Mutating an antibody Fv against a Methylobacteriaceae phage tail assembly protein

A surface that mixes exposed hydrocarbon with arginines and lysines poses a chemical problem: covering its nonpolar patches can also strip water from the charges beside them. The largely helical site on this target, a phage tail assembly protein from Methylobacteriaceae, was such a surface. All structures and outcomes here were computed predictions, with no experimental confirmation.

Target sequence: MADANDVPHRDPRDIDWPLQFKLSKVVEAHGEQTQVLVLREPTGDEVLEHDLLEGLDQRQFFPLVVKLAGVPMSTLKKLPARDLLALGTVLSRFFVMAAQPPMPSTTP

Starting Fv: VH: EVQLVQSGAEVKKPGESLKISCKGSGYISILDFIGWVRQMPGKGLEWMGLILIYDSKTEYSPSFQGQVTISADKSITTAYLQWSSLKASDTAMYYCARYEWGKKETYISWGQGTLVTVSS VL: DIVMTQTPLSSPVTLGQPASISCRSSQSLKDIQGFDSLSWLQQRPGQPPRLLIYEVSIRASGVPDRFSGSGAGTDFTLKISRVEAEDVGVYYCMQSLNAQITFGGGTKVEIK

Structure prediction before any mutation:
């Protein structure tokens, strides 16, 4: 049995959706200003449509974010590069971590 | 595996301009980020900044803001690092690096380096 | 800027013996999702850097299992269980929290 100190504390399947992602600056979405993108959990159909069982691909990033955050592509294109890179890292981590087994319980 | 190919070594004099390149293969993606790293002779790695090739968005390290220009030509999947007026202290090896998100483990790919020598 | 401090600066090691490299950050590298944004790079003599380990402990493709990473928050360690001749080079930790990149000063591993 693995020691709890040897595995991540978090199981991707236990993540609370929606995911709130704070931006480095205020942007406009649908005529309103925001500094947070709120991403809903992808549906089973979306997982299959975007091939997400094998992880997040660079080519799928913007279409997926448009769907999950409900913001137009024009909003995403206005983000600073560091926000795009940070968001991409966060999203690909979810799909990579979902392939790992759950952390076993360490009950006495 | 994607490879980054950098332009060849340069020998320049102080005050001259220079533009070096980093060409990627097999990518034209809205998320292709190219970063630039300086390594002065016998020293460690220094982050200079990055560019998103698709729309030329840049983010510079504070130490390099205003010191260099990072640009791209997405039609040939190439990023550039440019000086308007070189100094002897710009003598260094310059690497480009591509951030790769994806389905497996490749996280960062590196170019072979471009040695820039600035001497009178 | 997040400052990354590596120790030791030089690690001469007898072939086949372990090496251990420490990296400490000036602030937590844990992102909003609880993951530490810490990578290790290897630079062999005369070569560009290559990614060795990312997200603290995940080996990049082709990296032998004698390399392992551990740590959390501000304290991280790279271990080489049995140093081989091909492991000679400089090792860097790299933080990428919020896409803001900084490197440690490097640790030179050499065979004595």
């Amino acid at each position: 049995m693995a020691d709890a100190n040897d595995v991540p504390h978090r199981d991707p399947r236990d993540i609370d959706w929606p995911l709130q992602f704070k931006l480095s600056k205020v942007v406009e979405a649908h005529g309103e200003q925001t500094q947070v993108l709120v991403l809903r959990e992808p549906t089973g159909d979306e997982v299959l449509e975007h091939d997400l069982l094998e992880g997040l691909d660079q080519r799928q990033f913007f279409p997926l974010v448009v769907k999950l955050a409900g913001v137009p592509m024009s909003t995403l294109k206005k983000l600073p590069a560091r926000d795009l890179l940070a968001l991409g890292t966060v999203l690909s981590r979810f799909f990579v971590m979902a392939a790992q087994p759950p952390m076993p319980s360490t009950t006495p | 595996e994607v490879q980054l190919v950098q332009s060849g070594a340069e020998v320049k004099k102080p005050g001259e301009s220079l533009k070096i390149s980093c060409k990627g293969s097999g990518y034209i993606s809205i998320l292709d980020f190219i970063g630039w790293v300086r390594q002065m002779p016998g020293k460690g790695l220094e982050w200079m900044g990055l560019i998103l090739i698709y729309d030329s968005k840049t983010e510079y390290s504070p130490s390099f803001q205003g010191q260099v220009t990072i640009s791209a030509d997405k039609s040939i999947t190439t990023a550039y690092l440019q000086w308007s007026s070189l100094k002897a202290s710009d003598t260094a090896m310059y690497y480009c690096a591509r951030y790769e998100w994806g389905k497996k483990e490749t996280y960062i790919s590196w170019g072979q380096g471009t040695l820039v020598t600035v001497s009178s | 800027d997040i400052v990354m401090t590596q120790t030791p600066l030089s690690s001469p090691v007898t072939l086949g013996q372990p090496a251990s490299i420490s990296c400490r950050s000036s602030q937590s590298l844990k992102d909003i999702q609880g993951f530490d944004s810490l990578s290790w790079l290897q630079q062999r003599p005369g070569q560009p850097p290559r990614l060795l380990i990312y997200e603290v402990s995940i080996r990049a493709s082709g990296v032998p299992d004698r390399f392992s990473g551990s740590g959390a928050g501000t304290d991280f360690t790279l271990k080489i269980s049995r140093v081989e001749a091909e492991d000679v080079g400089v090792y860097y930790c790299m933080q990428s929290l919020n896409a803001q990149i900084t490197f440690g000063g490097g640790t030179k591993v050499e065979i004595k």

Binder residues are marked HC (heavy chain) or LC (light chain) and numbered sequentially along each chain. Unmarked residues belong to the target. Each variant was compared with the parent sequence, the best design at that point.

1. HC F33S + HC W101S + LC F35Y changed three aromatics. HC F33 had covered A81, L84 and L85, HC W101 had met Q58, L85, G88 and S92, and LC F35 had touched R10 and R93. The mutations were expected to leave binding about unchanged. In a shifted pose, HC S101 hydrogen-bonded to T89 and the L85 backbone, perhaps offsetting lost packing, while LC Y35 kept the same partners.

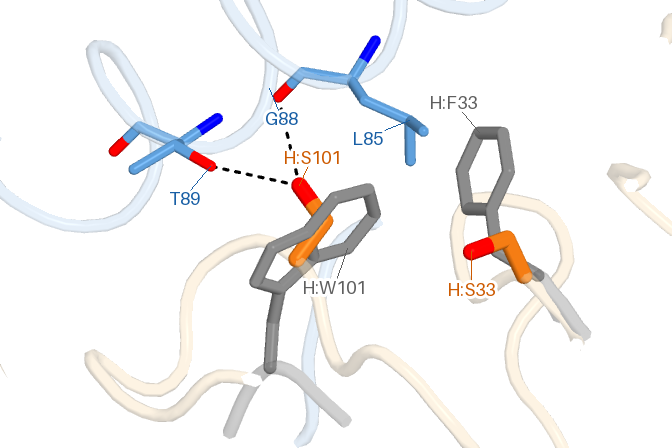
HC W101S + HC F33S near target L85, G88 and T89, with old side chains gray, new ones orange and target residues blue. The close-ups each come from a single predicted structure, whose polar contacts are dashed; the text follows the consensus of the predictions, so the two can differ.

2. HC L31T + HC F33M + HC E59T altered, respectively, contacts with F61 and F62, the cover over A81, L84 and L85, and a salt bridge to R82. The combination was predicted to be detrimental to binding. No reliable pose emerged, so lost packing and charge pairing were only possible causes.

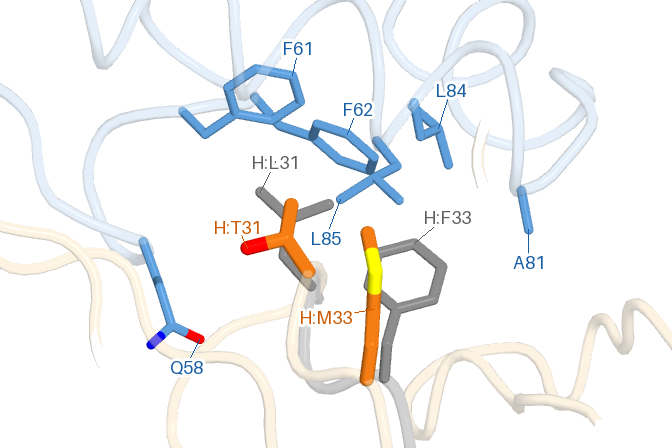
HC L31T + HC F33M with target F61, F62, A81, L84 and L85.

3. HC E59K + HC W101R + LC N98F replaced the partner of R82, the tryptophan on L85, and an asparagine grazing R82 and A86. Modelled binding was weaker than for the parent sequence. The placement was uncertain, but added positive charge plausibly suited this basic helix poorly.

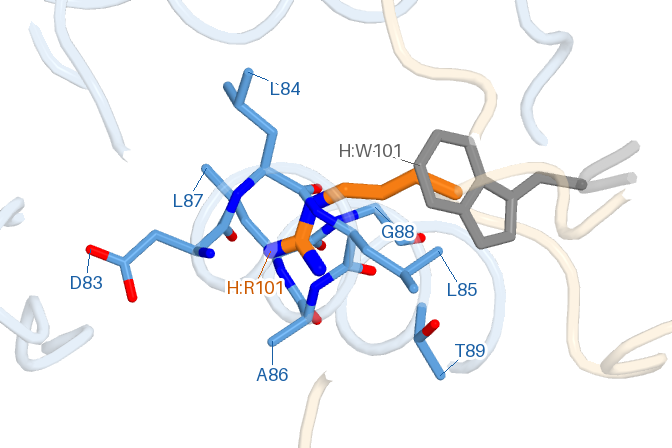
HC W101R beside target L85, G88 and T89.

4. HC D32L + HC E59R removed two acids, one brushing Q58 and the other paired with R82. All told, the variant was predicted to bind more weakly. Its contacts could not be trusted, although repulsion between HC R59 and R82 was a reasonable inference.

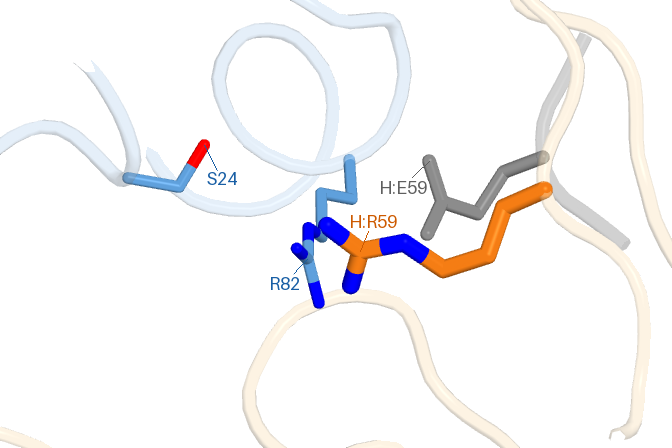
HC E59R with target S24 and R82.

5. HC F33T + HC K57M + HC E59Y changed the residues around A81, R82 and L84, including a lysine hydrogen-bonded to the K77 and L79 backbones. These mutations were expected to weaken the complex. No dependable structure resulted, but the acid facing R82 was again missing, a likely contributor.

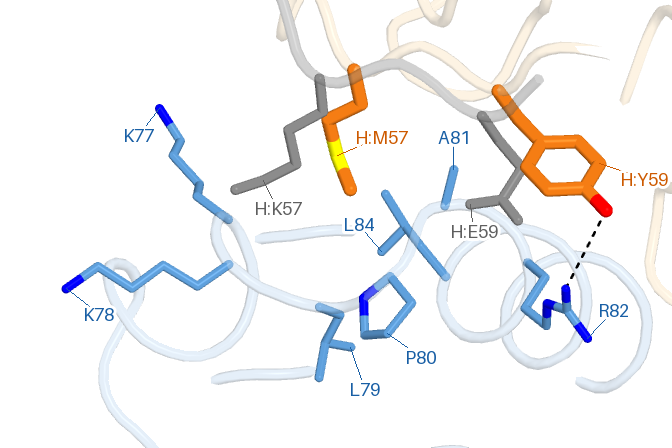
HC K57M + HC E59Y near target K77, L79, A81 and R82.

6. LC Q33R + LC S37D replaced a glutamine that touched V90 and made a backbone hydrogen bond to R10, and a serine at the edge of R93. The pair was predicted to harm binding. The pose was unresolved, though an arginine near R10 and R93 may have been repelled.

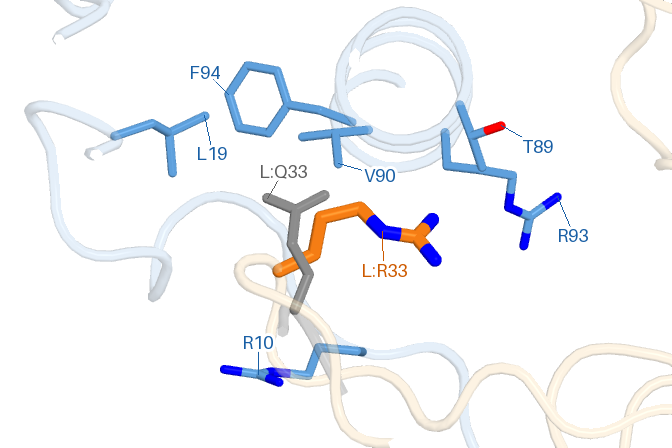
LC Q33R among target R10, V90 and R93.

7. HC K57I + HC W101N exchanged the lysine bonded to the K77 and L79 backbones and the tryptophan over L85 and G88. Computed binding roughly matched the parent sequence. The pose shifted, with HC I57 against A81 and L84 and HC N101 hydrogen-bonded to T89. As in variant 1, a small polar residue reaching T89 may have helped compensate for the missing ring.

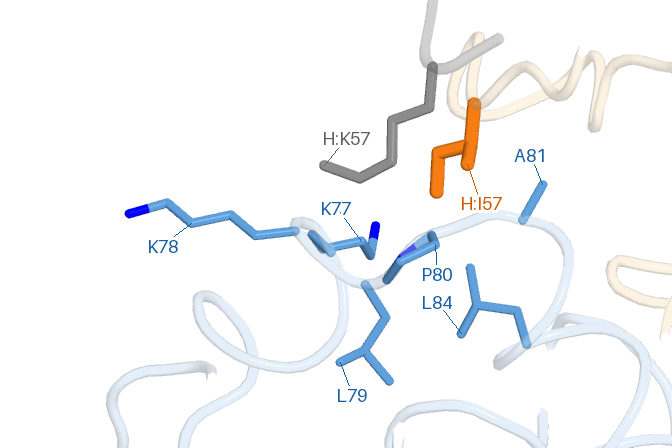
HC K57I with target K77, L79, A81 and L84.

8. HC L50N + LC D31T + LC I32Y changed a leucine skimming A81 and L85, an aspartate salt-bridged to R93, and an isoleucine just reaching Q20. Overall, predicted binding fell. Without a credible pose, the suspects were the lost acid and a polar group beside a nonpolar patch.

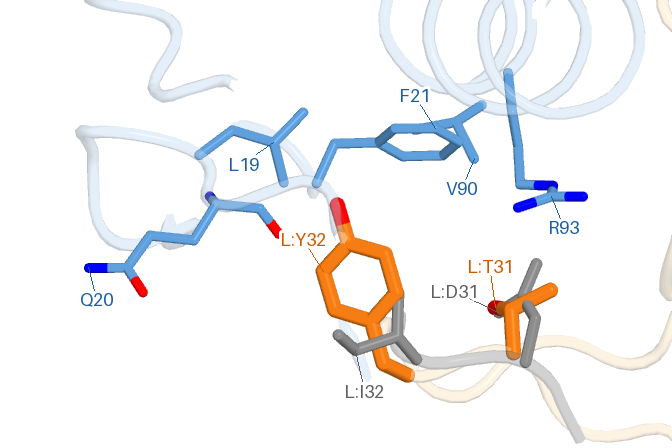
LC I32Y + LC D31T near target L19, Q20, F21 and R93.

9. HC Y54F + HC D55N + HC Y99K altered two residues marginally touching K77 and a tyrosine resting on L85. The set was expected to weaken the complex. Its geometry was uncertain, but lysine was probably a poorer neighbor for L85 than an aromatic ring.

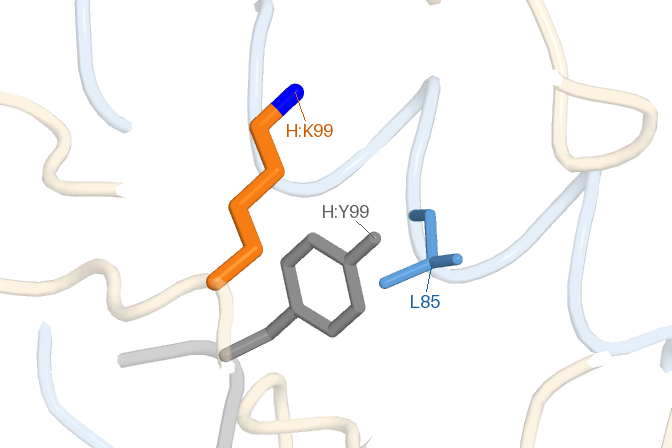
HC Y99K beside target L85.

10. HC W101H + LC N98V replaced the tryptophan spanning Q58 and L85 and the asparagine lightly touching R82 and A86. The pair was predicted to be detrimental to binding, and no trustworthy contacts explained why. Since variants 1 and 7 had tolerated losing the tryptophan, its absence alone seemed an insufficient reason.

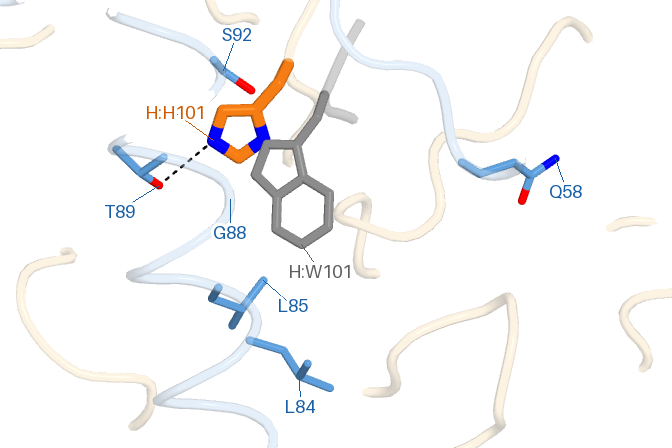
HC W101H with target Q58, L85, T89 and S92.

11. HC S29Y + HC L50F enlarged a serine against Q58 and the leucine at the fringe of A81 and L85. Modelled binding was about as strong as for the parent sequence. HC Y29 reached Q58 and R59, and HC F50 settled against A81 and L85, so extra contact brought no evident gain.

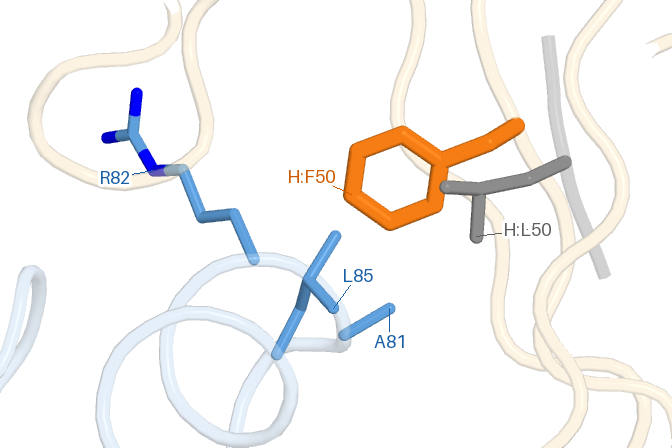
HC L50F near target A81, R82 and L85.

12. HC L50E + HC Y107F + LC D31F changed that same leucine, a tyrosine without steady target contact, and the aspartate paired with R93. Taken together, they lowered predicted binding. No pose was convincing, but the likely liabilities echoed variant 8: polarity near L85 and a lost partner for R93.

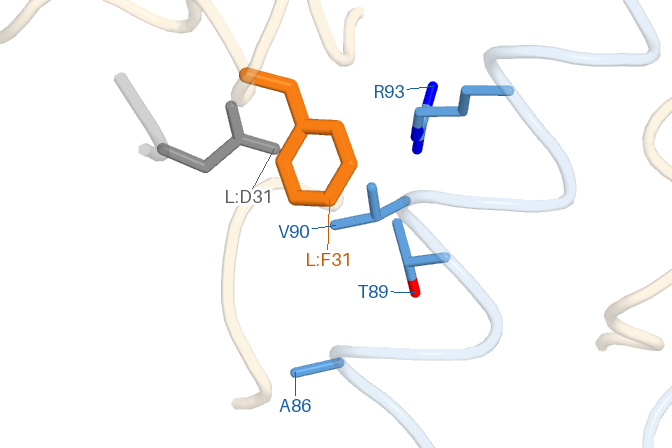
LC D31F with target A86, T89, V90 and R93.

13. HC S29E + LC Q33L replaced the serine on Q58 and the glutamine by R10 and V90. The pair was expected to strengthen the complex greatly and was carried into the parent sequence. HC E29 hydrogen-bonded to Q58, as did the HC L31 backbone. LC L33 nestled among I15, L19, V90, R93 and F94, while LC I32 gained F21 and V90. Filling this mostly hydrophobic pocket probably helped, although neither mutation was tested alone.

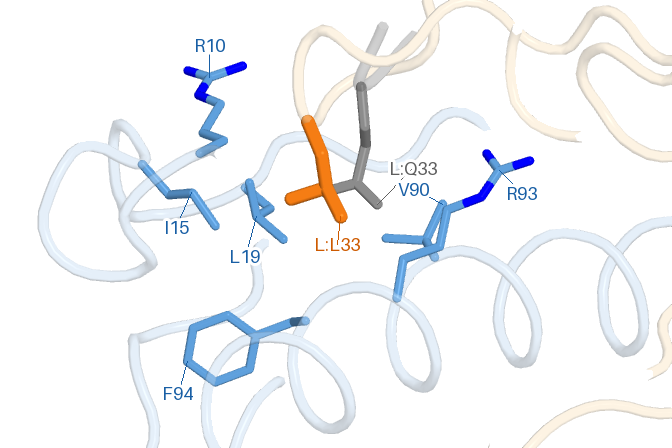
LC Q33L among target I15, L19, V90, R93 and F94.

14. HC E29N + LC L33Q exchanged the glutamate bonded to Q58 and returned the pocket leucine to glutamine. This was predicted to impair binding. The pose shifted, HC N29 scarcely reached Q58, and HC L31 and HC W101 lost it. LC Q33 hydrogen-bonded to R10 and R93 but left I15, L19 and F94, suggesting that these polar bonds could not repay the combined losses.

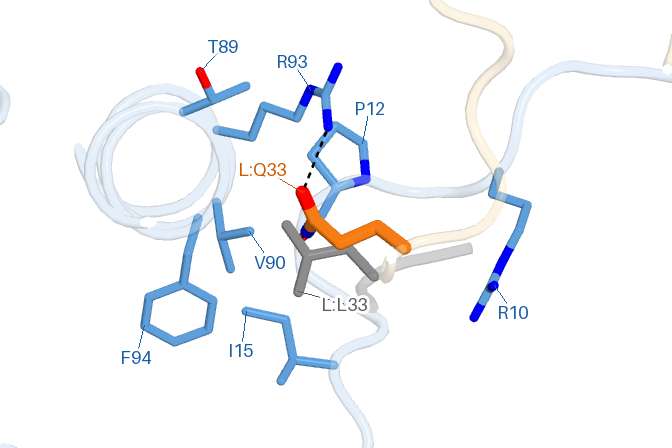
LC L33Q with target R10, I15, V90, R93 and F94.

15. HC I30P + LC F35I + LC I58L changed an isoleucine grazing Q58 and R59, a phenylalanine now on R10 and M97, and an isoleucine lacking stable contact. Computed binding was stronger, and all three mutations joined the parent sequence. LC I35 lay against R93 and M97, and LC L58 reached N5 and H9, plausibly extending the interface. HC P30 only brushed Q58, so any contribution from it may have come through loop stiffening.

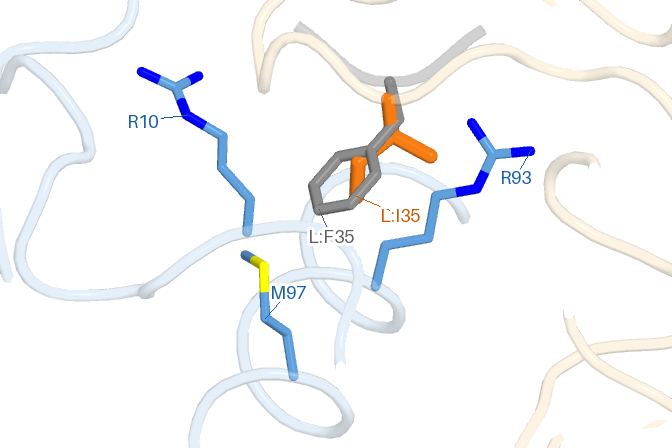
LC F35I near target R10, R93 and M97.

16. HC K103R + HC K104R swapped two lysines that lightly touched V96, the second also brushing Q100. All told, the variant was predicted to bind more weakly. HC R104 leaned on V96 and HC R103 stayed peripheral, while HC F33 lost L84 and LC A99 lost A86. The bulkier cations may have disturbed packing elsewhere.

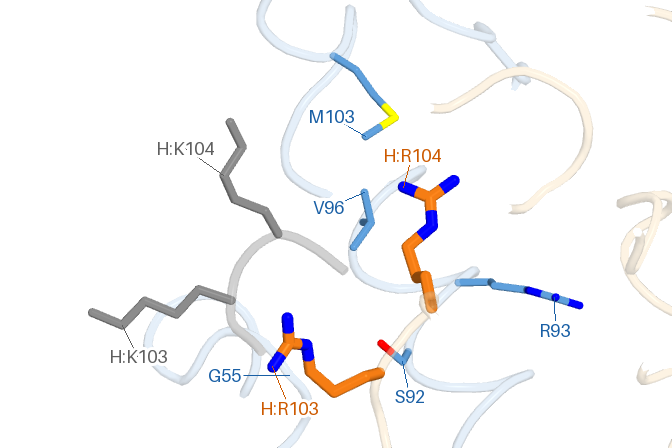
HC K104R + HC K103R with target G55, S92 and V96.

17. HC P30Y + HC E59D + LC L33R replaced the proline near Q58, the glutamate on A81 and R82, and the pocket leucine. The mutations were expected to weaken the complex severely. HC Y30 met D57, and HC D59 kept the R82 salt bridge. LC R33 lost L19 and F94 and brought positive charge close to R93, which lost its contacts with LC D31, LC I35 and LC S37. That disruption was the likeliest cause, though it was not isolated.

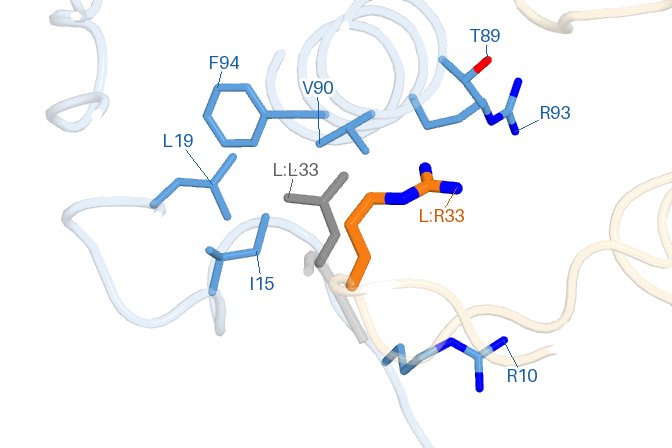
LC L33R among target I15, L19, V90, R93 and F94.

The best design was variant 15, carrying HC S29E + HC I30P + LC Q33L + LC F35I + LC I58L. It was predicted to bind far better than the starting Fv, with moderate confidence in the modelled interface.

Final Fv: VH: EVQLVQSGAEVKKPGESLKISCKGSGYIEPLDFIGWVRQMPGKGLEWMGLILIYDSKTEYSPSFQGQVTISADKSITTAYLQWSSLKASDTAMYYCARYEWGKKETYISWGQGTLVTVSS VL: DIVMTQTPLSSPVTLGQPASISCRSSQSLKDILGIDSLSWLQQRPGQPPRLLIYEVSLRASGVPDRFSGSGAGTDFTLKISRVEAEDVGVYYCMQSLNAQITFGGGTKVEIK

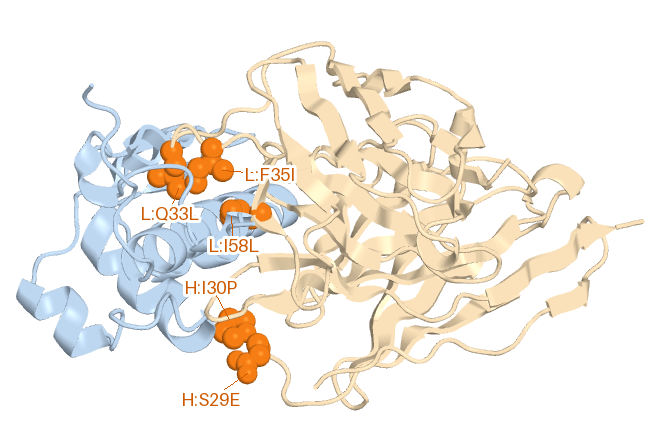
The final complex, with the target pale blue, the binder pale orange and side chains differing from the start as orange spheres.

The predictions favored nonpolar side chains on the target's hydrophobic patches and acids at R82 and R93. On the light chain, this meant LC L33 in the pocket of I15, L19, V90 and F94, supported by aliphatic LC I32, LC I35 and LC L58, with LC D31, LC E55 and LC S37 holding R93. On the heavy chain, it meant HC E59 at R82, HC E29 and HC L31 at Q58, and aromatic HC F33 and HC Y99 over L85. HC F33, HC K57 and HC W101 could be replaced in some combinations, without predicted gain.

The predictions disfavored variants that put arginine at LC position 33, removed the acid at HC E59 or LC D31, or introduced a polar residue at HC L50 or lysine at HC Y99. Because mutations always came in groups, each of these single-position preferences remained an inference.